User: My target is a RusA family crossover junction endodeoxyribonuclease from Burkholderiaceae: MTARDMFSPSQTGLSQFIVLPLPPSVNTYWRKSPHGMYITQQGKDFRLQVAEIVAERQCLKFGTKRLFMAVRLCMRDKRASDLDNRMKALLDALEHAGVFDNDEQIDELTILRGPIVKGGECYVMISEREQ

My starting nanobody is: QVQLVESGGGLVQAGGSLRLSCAASGFTISKRVAGWYRQAPGKEREFVAAISSSGVFSYYADSVKGRFTISRDNAKNTVYLQMNSLKPEDTAVYYCAVGRGGVINPRNEDAYWGQGTQVTVSS

The two are predicted to dock like this:
């Protein structure tokens, strides 16, 4: 009997813990041009890394459910870096990977700074809001 | 060959404490996310706590925050859950999980799962 056999999909309150690479800053994720906004190569690389993790690790996909999300950002060094500048990249990559359909689903978002980690890291907890 | 074995469950009075252990054999947990889930009868398996591979971060369900502490001892290949101020609503089978990578969720077939240990909290 696998762990899957012990869970009914009709139940609520599913939650998921994910370790991801440190998201790039929004200022390095998108690029302006005369023809609109474009994702940078650094942004494409991050998006791919997230998609690979989501697929390889069988991450839960929450569809249109209402969500809580907690994020802890571990910067790679002590240089000044705003926490919120990395959230657009993170949310875009998770949405693109299909973890949720739209970041408007997130009713509560908590962002915390973590200690310095070589190479940087990002810890994400995503939970169904109701029940 | 490859196993996670939970221990430390039992019957305890409300307000009491228990320490659960989850010993891994046949593989190393030091580079893997670990966590605890629990399941009461008639309910789905719910998240309790998770800890990063390095032990730098822990996350807790709101219902247990401030009362439970997840920890790990990579030298002993073991994950722990210290449960304080136990309440009757904490009564459940507690499952240890270790991810093959950086993800744990109740539907992850690639994660390693223990068979569970019963915790019963009487009033």

How does it sit on the target?

Reply: All structures and binding outcomes here are computed predictions, not measurements. Numbering is sequential along each chain, with no antibody scheme.

The binder's CDR3 runs along a target strand, where G102 and I104 form backbone hydrogen bonds with target V19 and F17. It also lies against the target loop spanning R57 to L60. Binder V33, A50 and Y59 gather around target F17, while S52 and F57 in CDR2 meet target Y123.

User: What do the mutations N105L and P106L do?

Reply: They are predicted to weaken binding. Binder N105 hydrogen-bonds to target Q16 and the Q58 backbone, which a leucine side chain cannot do, while P106 only grazes the target but restrains its own loop. Either loss could matter, though the variant has no reliable pose to inspect.

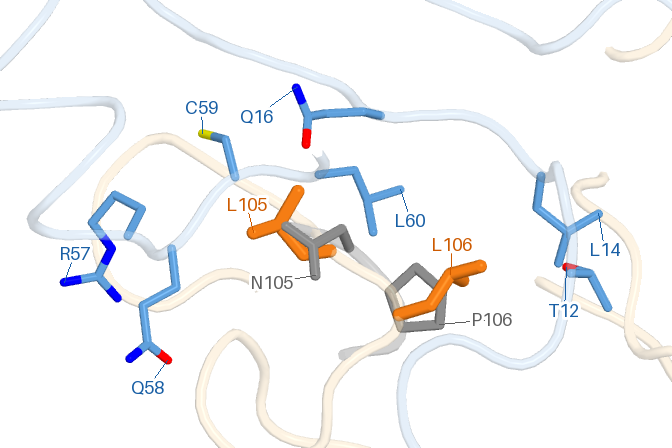
N105L and P106L near target Q16, Q58 and L60, with old side chains gray, new ones orange and target residues blue. Here and below, any dashes link polar atoms that lie close in one sampled model; the text counts only contacts that most of the models share.

User: What about R32Y, E109R and D110Y?

Reply: Computed binding holds about level, so the starting design remains the current lead. Position 32 makes no lasting contact either way. R109 loses the glutamate's contact with target R4 and backbone hydrogen bond to Q58, but it and Y110 both rest against Q58, perhaps compensating.

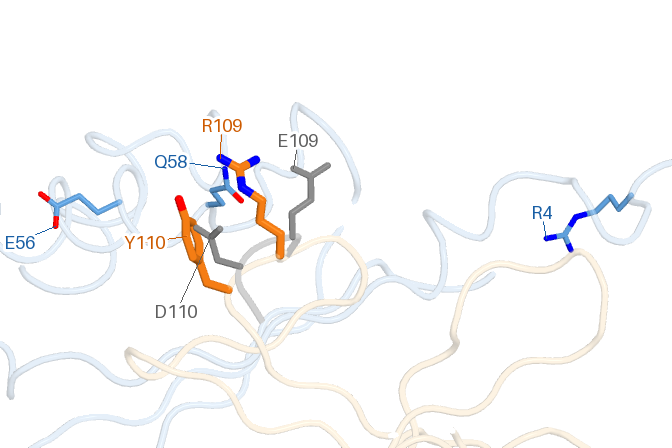
E109R and D110Y beside target R4, E56 and Q58.

User: And V33A with P106V?

Reply: Computed binding goes down. Alanine offers less surface to target F17 than V33 does, and losing proline may loosen CDR3. Both are inferences, since the variant's placement is uncertain.

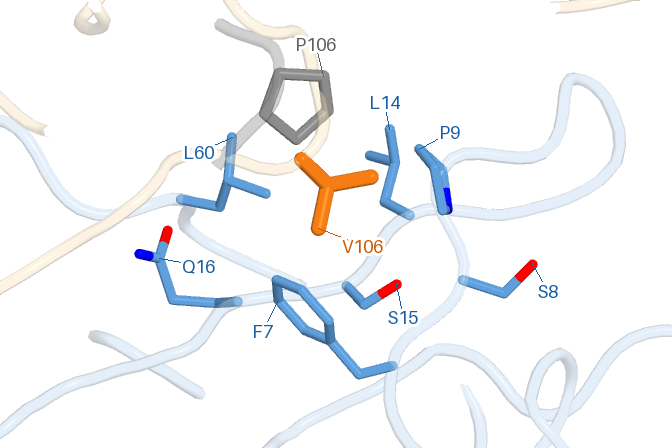
P106V near target L14, S15 and L60.

User: How do S52H, G102L and V103Y fare?

Reply: The trio is predicted to destabilize the complex, and no clear pose emerges. In the current lead, S52 touches target Y123, G102 pairs with V19, and V103 nestles among I18, R57 and C59. Larger side chains may crowd these sites.

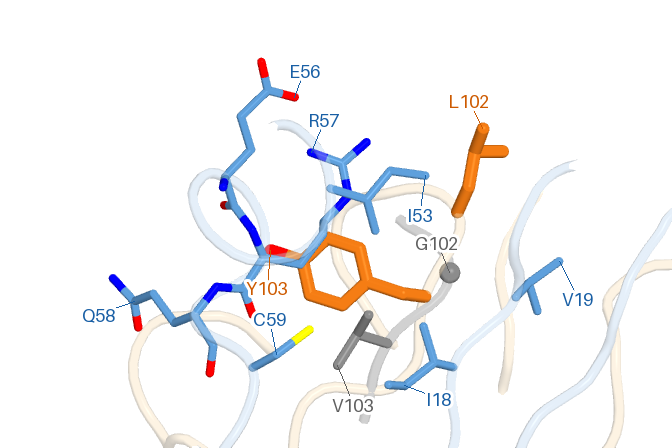
G102L and V103Y overlaid on the earlier pose, near target I18, V19 and R57.

User: What happens with I104M and R107F?

Reply: Predicted binding weakens. Binder I104 pairs with target F17 through its backbone, and R107 leans on target L60. Both replacements could in principle do the same, so without a trustworthy pose the contacts leave this unexplained.

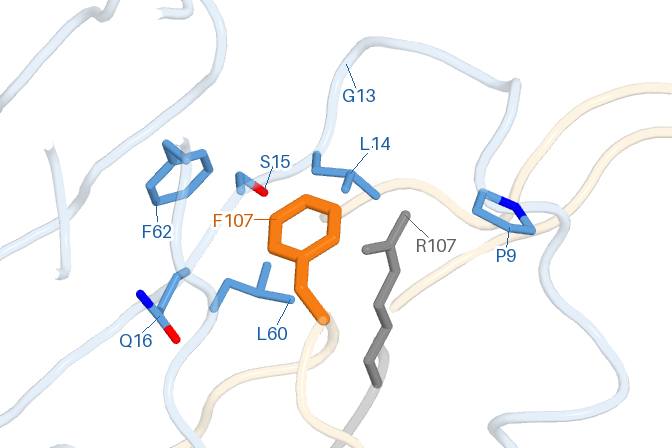
R107F overlaid on the earlier pose, near target L14 and L60.

User: And S52G with N108D?

Reply: This pair lowers computed binding and leaves the pose unresolved. Glycine removes the side chain that meets target Y123. Aspartate cannot donate the hydrogen bond that N108 likely gives to the target's R57 backbone. Either could be responsible.

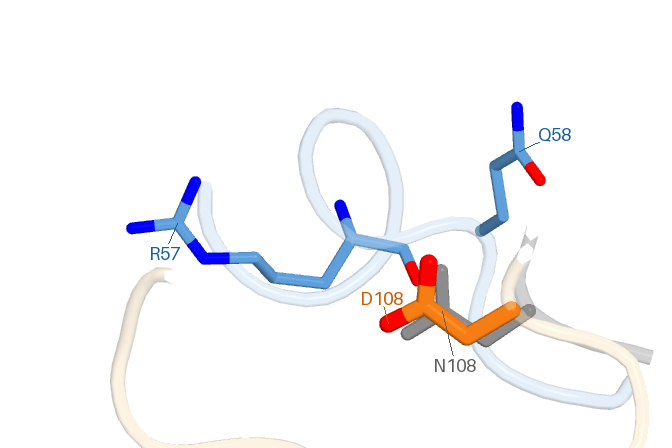
N108D beside target R57 and Q58.

User: What about R100L and G102V?

Reply: They are predicted to destabilize the complex. Binder R100 only brushes target R57, whereas G102 bonds to the V19 backbone. A branched side chain might disturb that pairing, but no dependable structure confirms it.

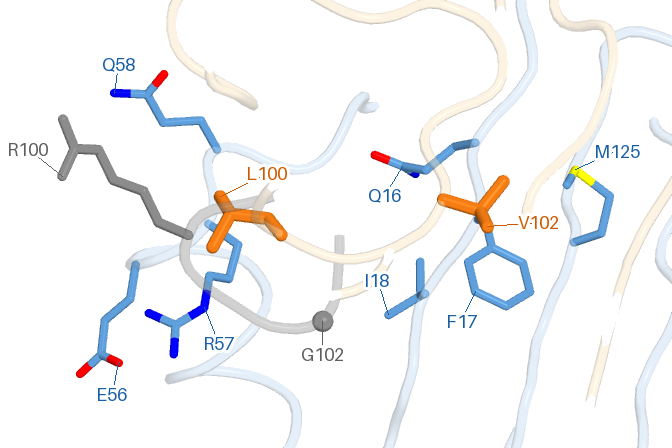
R100L and G102V overlaid on the earlier pose, near target I18 and R57.

User: And G102V with N105M?

Reply: Computed binding falls again, with no settled pose. Besides adding bulk at 102, this removes the amide that bonds to target Q16 and Q58, a polar role that methionine is unlikely to fill.

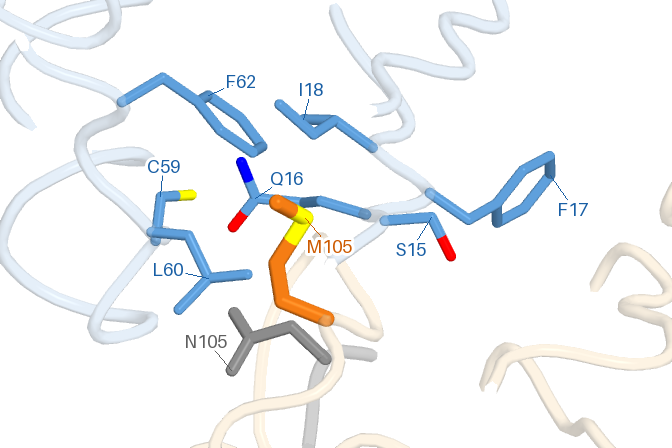
N105M overlaid on the earlier pose, near target Q16 and L60.

User: What do V103Y, P106L and R107I do?

Reply: They are predicted to weaken binding. The original residues all lie along the target's R57 to L60 loop. The new contacts are uncertain, but tyrosine may be too large for valine's spot, and CDR3 again loses its proline.

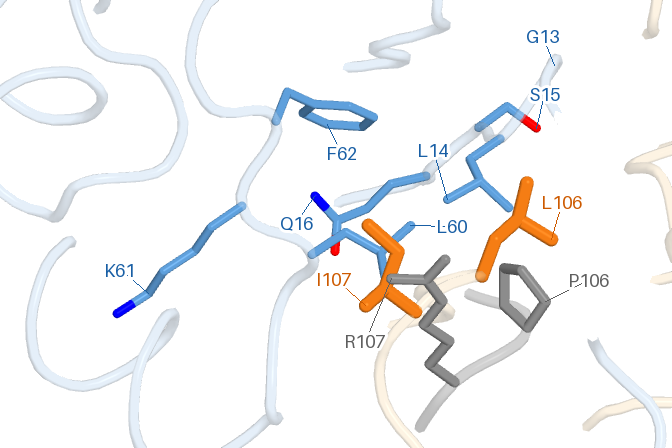
P106L and R107I overlaid on the earlier pose, near target L14 and L60.

User: How about G101L, G102F and R107M?

Reply: Computed binding drops, and the binder cannot be placed reliably. The glycines lie by target R57 and V19, where they may allow a close approach that bulky residues prevent. Any effect of replacing R107, against target L60, cannot be separated out.

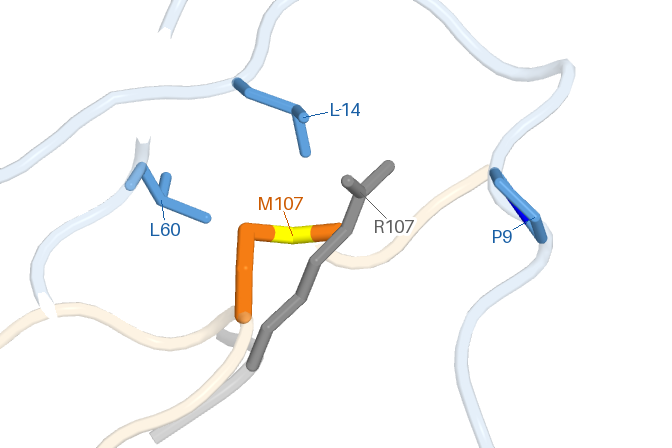
R107M overlaid on the earlier pose, near target P9, L14 and L60.

User: And P106L with E109R?

Reply: The complex is predicted to be less stable, with no clear pose. Binder E109 contacts target R4 and Q58, yet E109R is tolerated alongside R32Y and D110Y. That points tentatively to P106, whose faint contacts suggest a role in loop shape.

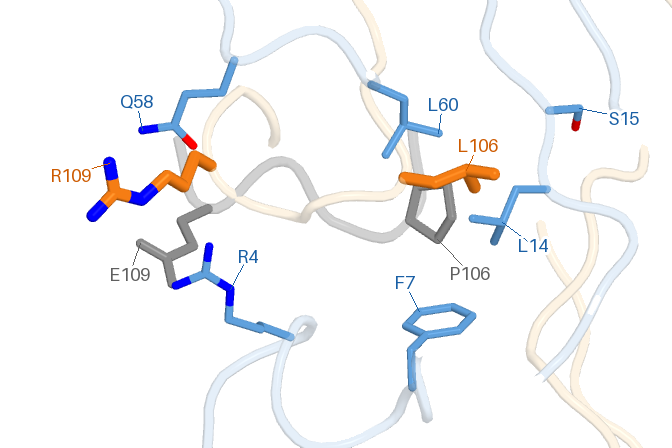
P106L and E109R overlaid on the earlier pose, near target R4, Q58 and L60.

User: What about I104L and E109S?

Reply: Computed binding goes up sharply, making this variant the current lead. L104 keeps the backbone pairing with target F17. S109 gives up target R4 but keeps its backbone hydrogen bond to Q58 and adds one through its short hydroxyl side chain. Binder D110 also gains a salt bridge with target R57, while V103 slips off I18. The new polar contacts plausibly help, though neither mutation is tested alone.

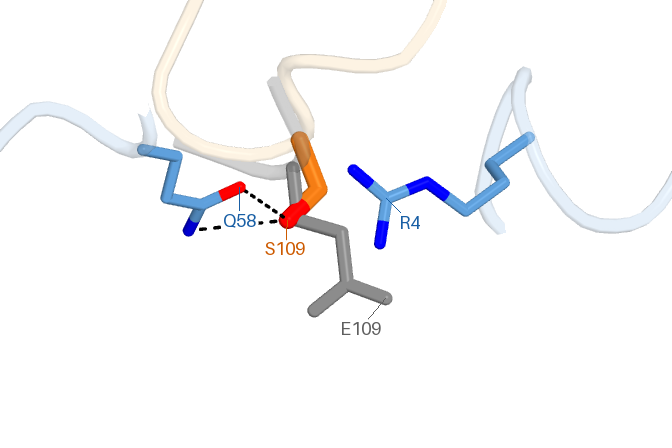
E109S beside target R4 and Q58.

User: What does S52P do on top of that?

Reply: It is predicted to strengthen binding and joins the current lead. Proline touches target Y123 as serine does, but the binder shifts: V103 regains target I18, while F47 and Y59 lose target S15 and M125, respectively. The benefit may come from this reseating, though the contacts give no clear reason.

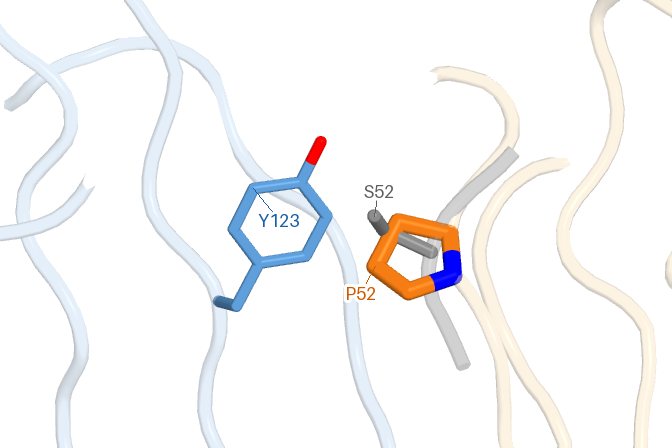
S52P beside target Y123.

User: And V56G?

Reply: Computed binding is essentially unchanged, so the current lead stays. Glycine gives up most of the contact with target P115, and V103 leaves I18. Possibly offsetting this, binder S54 gains hydrogen bonds to target E121 and Y123, and binder D62 meets S8.

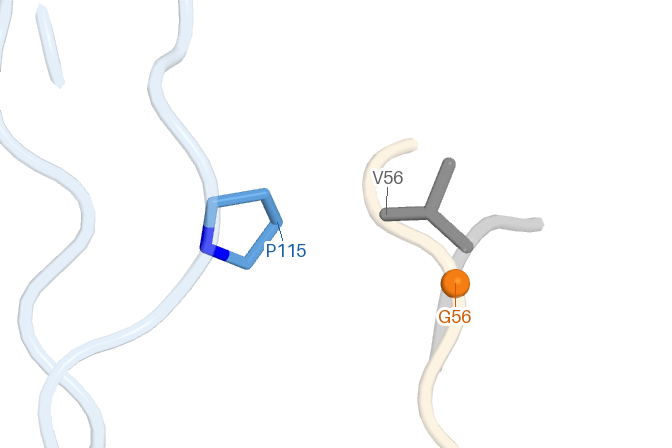
V56G beside target P115.

User: How do V33I, V56G and D110L fare together?

Reply: They are predicted to stabilize the complex, and all are carried forward. The larger I33 stays on target F17, and G56 lets go of P115. L110 trades the salt bridge for packing against target R57, still touching Q58. The pose shifts, bringing binder F47 and A50 onto target F17 and S54 into a hydrogen bond with Y123, while V103 loses I18. Since V56G alone is neutral, better nonpolar packing from the other mutations is a reasonable guess.

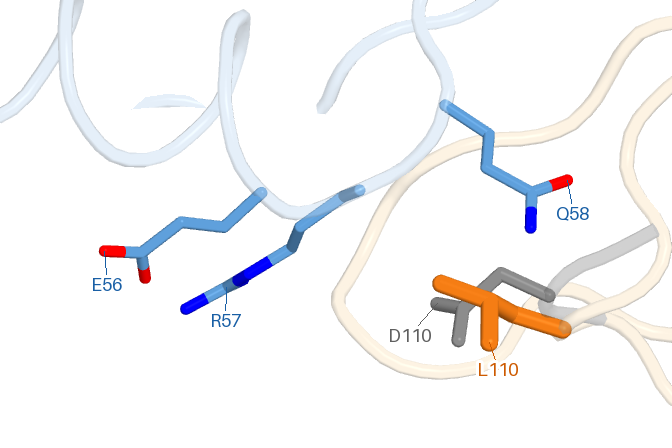
D110L beside target E56, R57 and Q58.

User: What about S54N, N108S and L110F?

Reply: Computed binding goes down steeply. N54 exchanges the hydrogen bond to target Y123 for one to E121 and contact with P115. The shorter S108 no longer reaches the target's R57 backbone, and F110 keeps R57 but loses Q58. Although V103 recovers target I18, the looser hold on that loop and on Y123 may outweigh the gains.

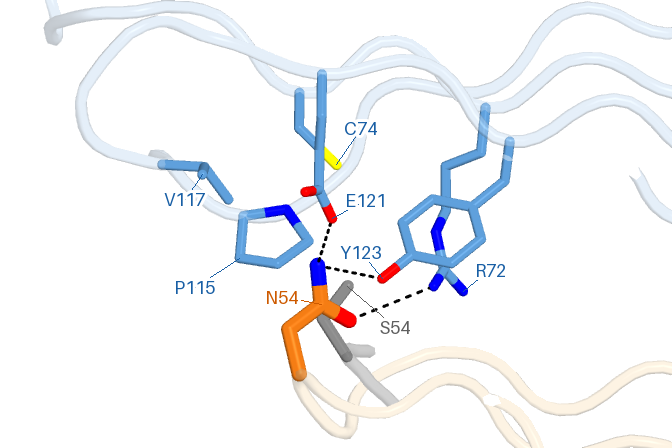
S54N near target P115, E121 and Y123.

User: And P52S with S109T?

Reply: Predicted binding strengthens, and this becomes the current lead. T109 preserves the hydrogen bonding to target Q58 while adding a methyl group, and S52 still touches Y123. Binder I33 now also reaches target V19 and Y123, and the S53 backbone replaces S54 in bonding to Y123. Proline thus seems dispensable in this setting, though the credit cannot be divided.

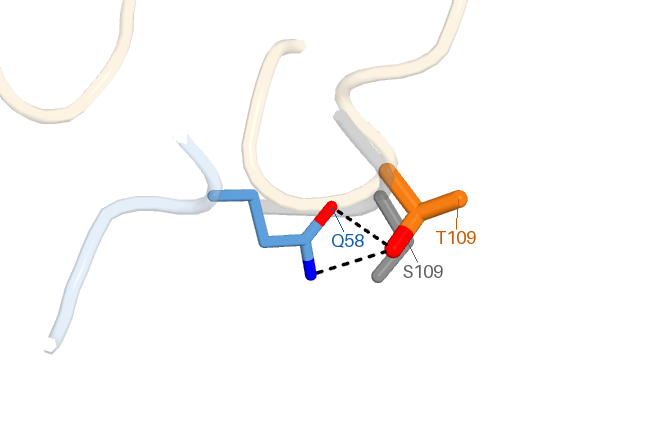
S109T beside target Q58.

User: What do F57Y and V103W do?

Reply: They are predicted to weaken binding greatly, leaving no credible pose. Binder F57 sits among target R72, C74, P115 and Y123, where an added hydroxyl may not fit. Tryptophan may overfill valine's place against target R57 and C59, consistent with the V103Y variants.

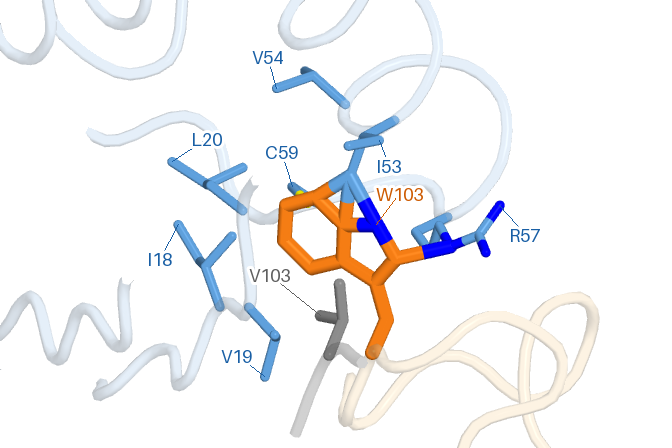
V103W near target I18, R57 and C59.

User: Which design is best overall?

Reply: The one carrying V33I, V56G, I104L, S109T and D110L, with serine restored at 52. Its computed binding is far above that of the start, and its interface is confidently modeled.

Its sequence is: QVQLVESGGGLVQAGGSLRLSCAASGFTISKRIAGWYRQAPGKEREFVAAISSSGGFSYYADSVKGRFTISRDNAKNTVYLQMNSLKPEDTAVYYCAVGRGGVLNPRNTLAYWGQGTQVTVSS

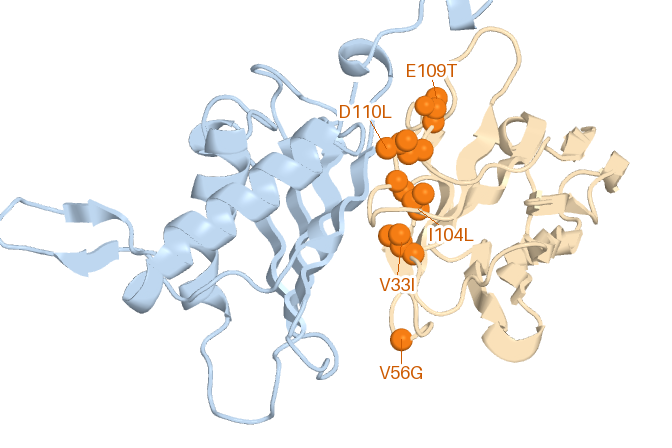
The final complex, with the target pale blue, the binder pale orange and side chains that differ from the start as orange spheres.

User: What does this target want from a binder?

Reply: The predictions favor a CDR3 that pairs with the target backbone at F17 and V19, using glycine at 102 and leucine at 104. Along the target's R57 to L60 loop, they favor a compact valine at 103, hydrogen-bonding asparagines at 105 and 108, a small hydroxyl side chain at 109 and leucine at 110. Binder I33, A50 and Y59 give target F17 a largely nonpolar cover, while small residues at 52 and 53 and the ring of F57 meet target Y123.

They disfavor variants that add bulk at binder positions 101 to 103, replace P106 or R107, or remove the amides at 105 and 108. Those mutations all come in combinations, so each warning about a single position remains an inference.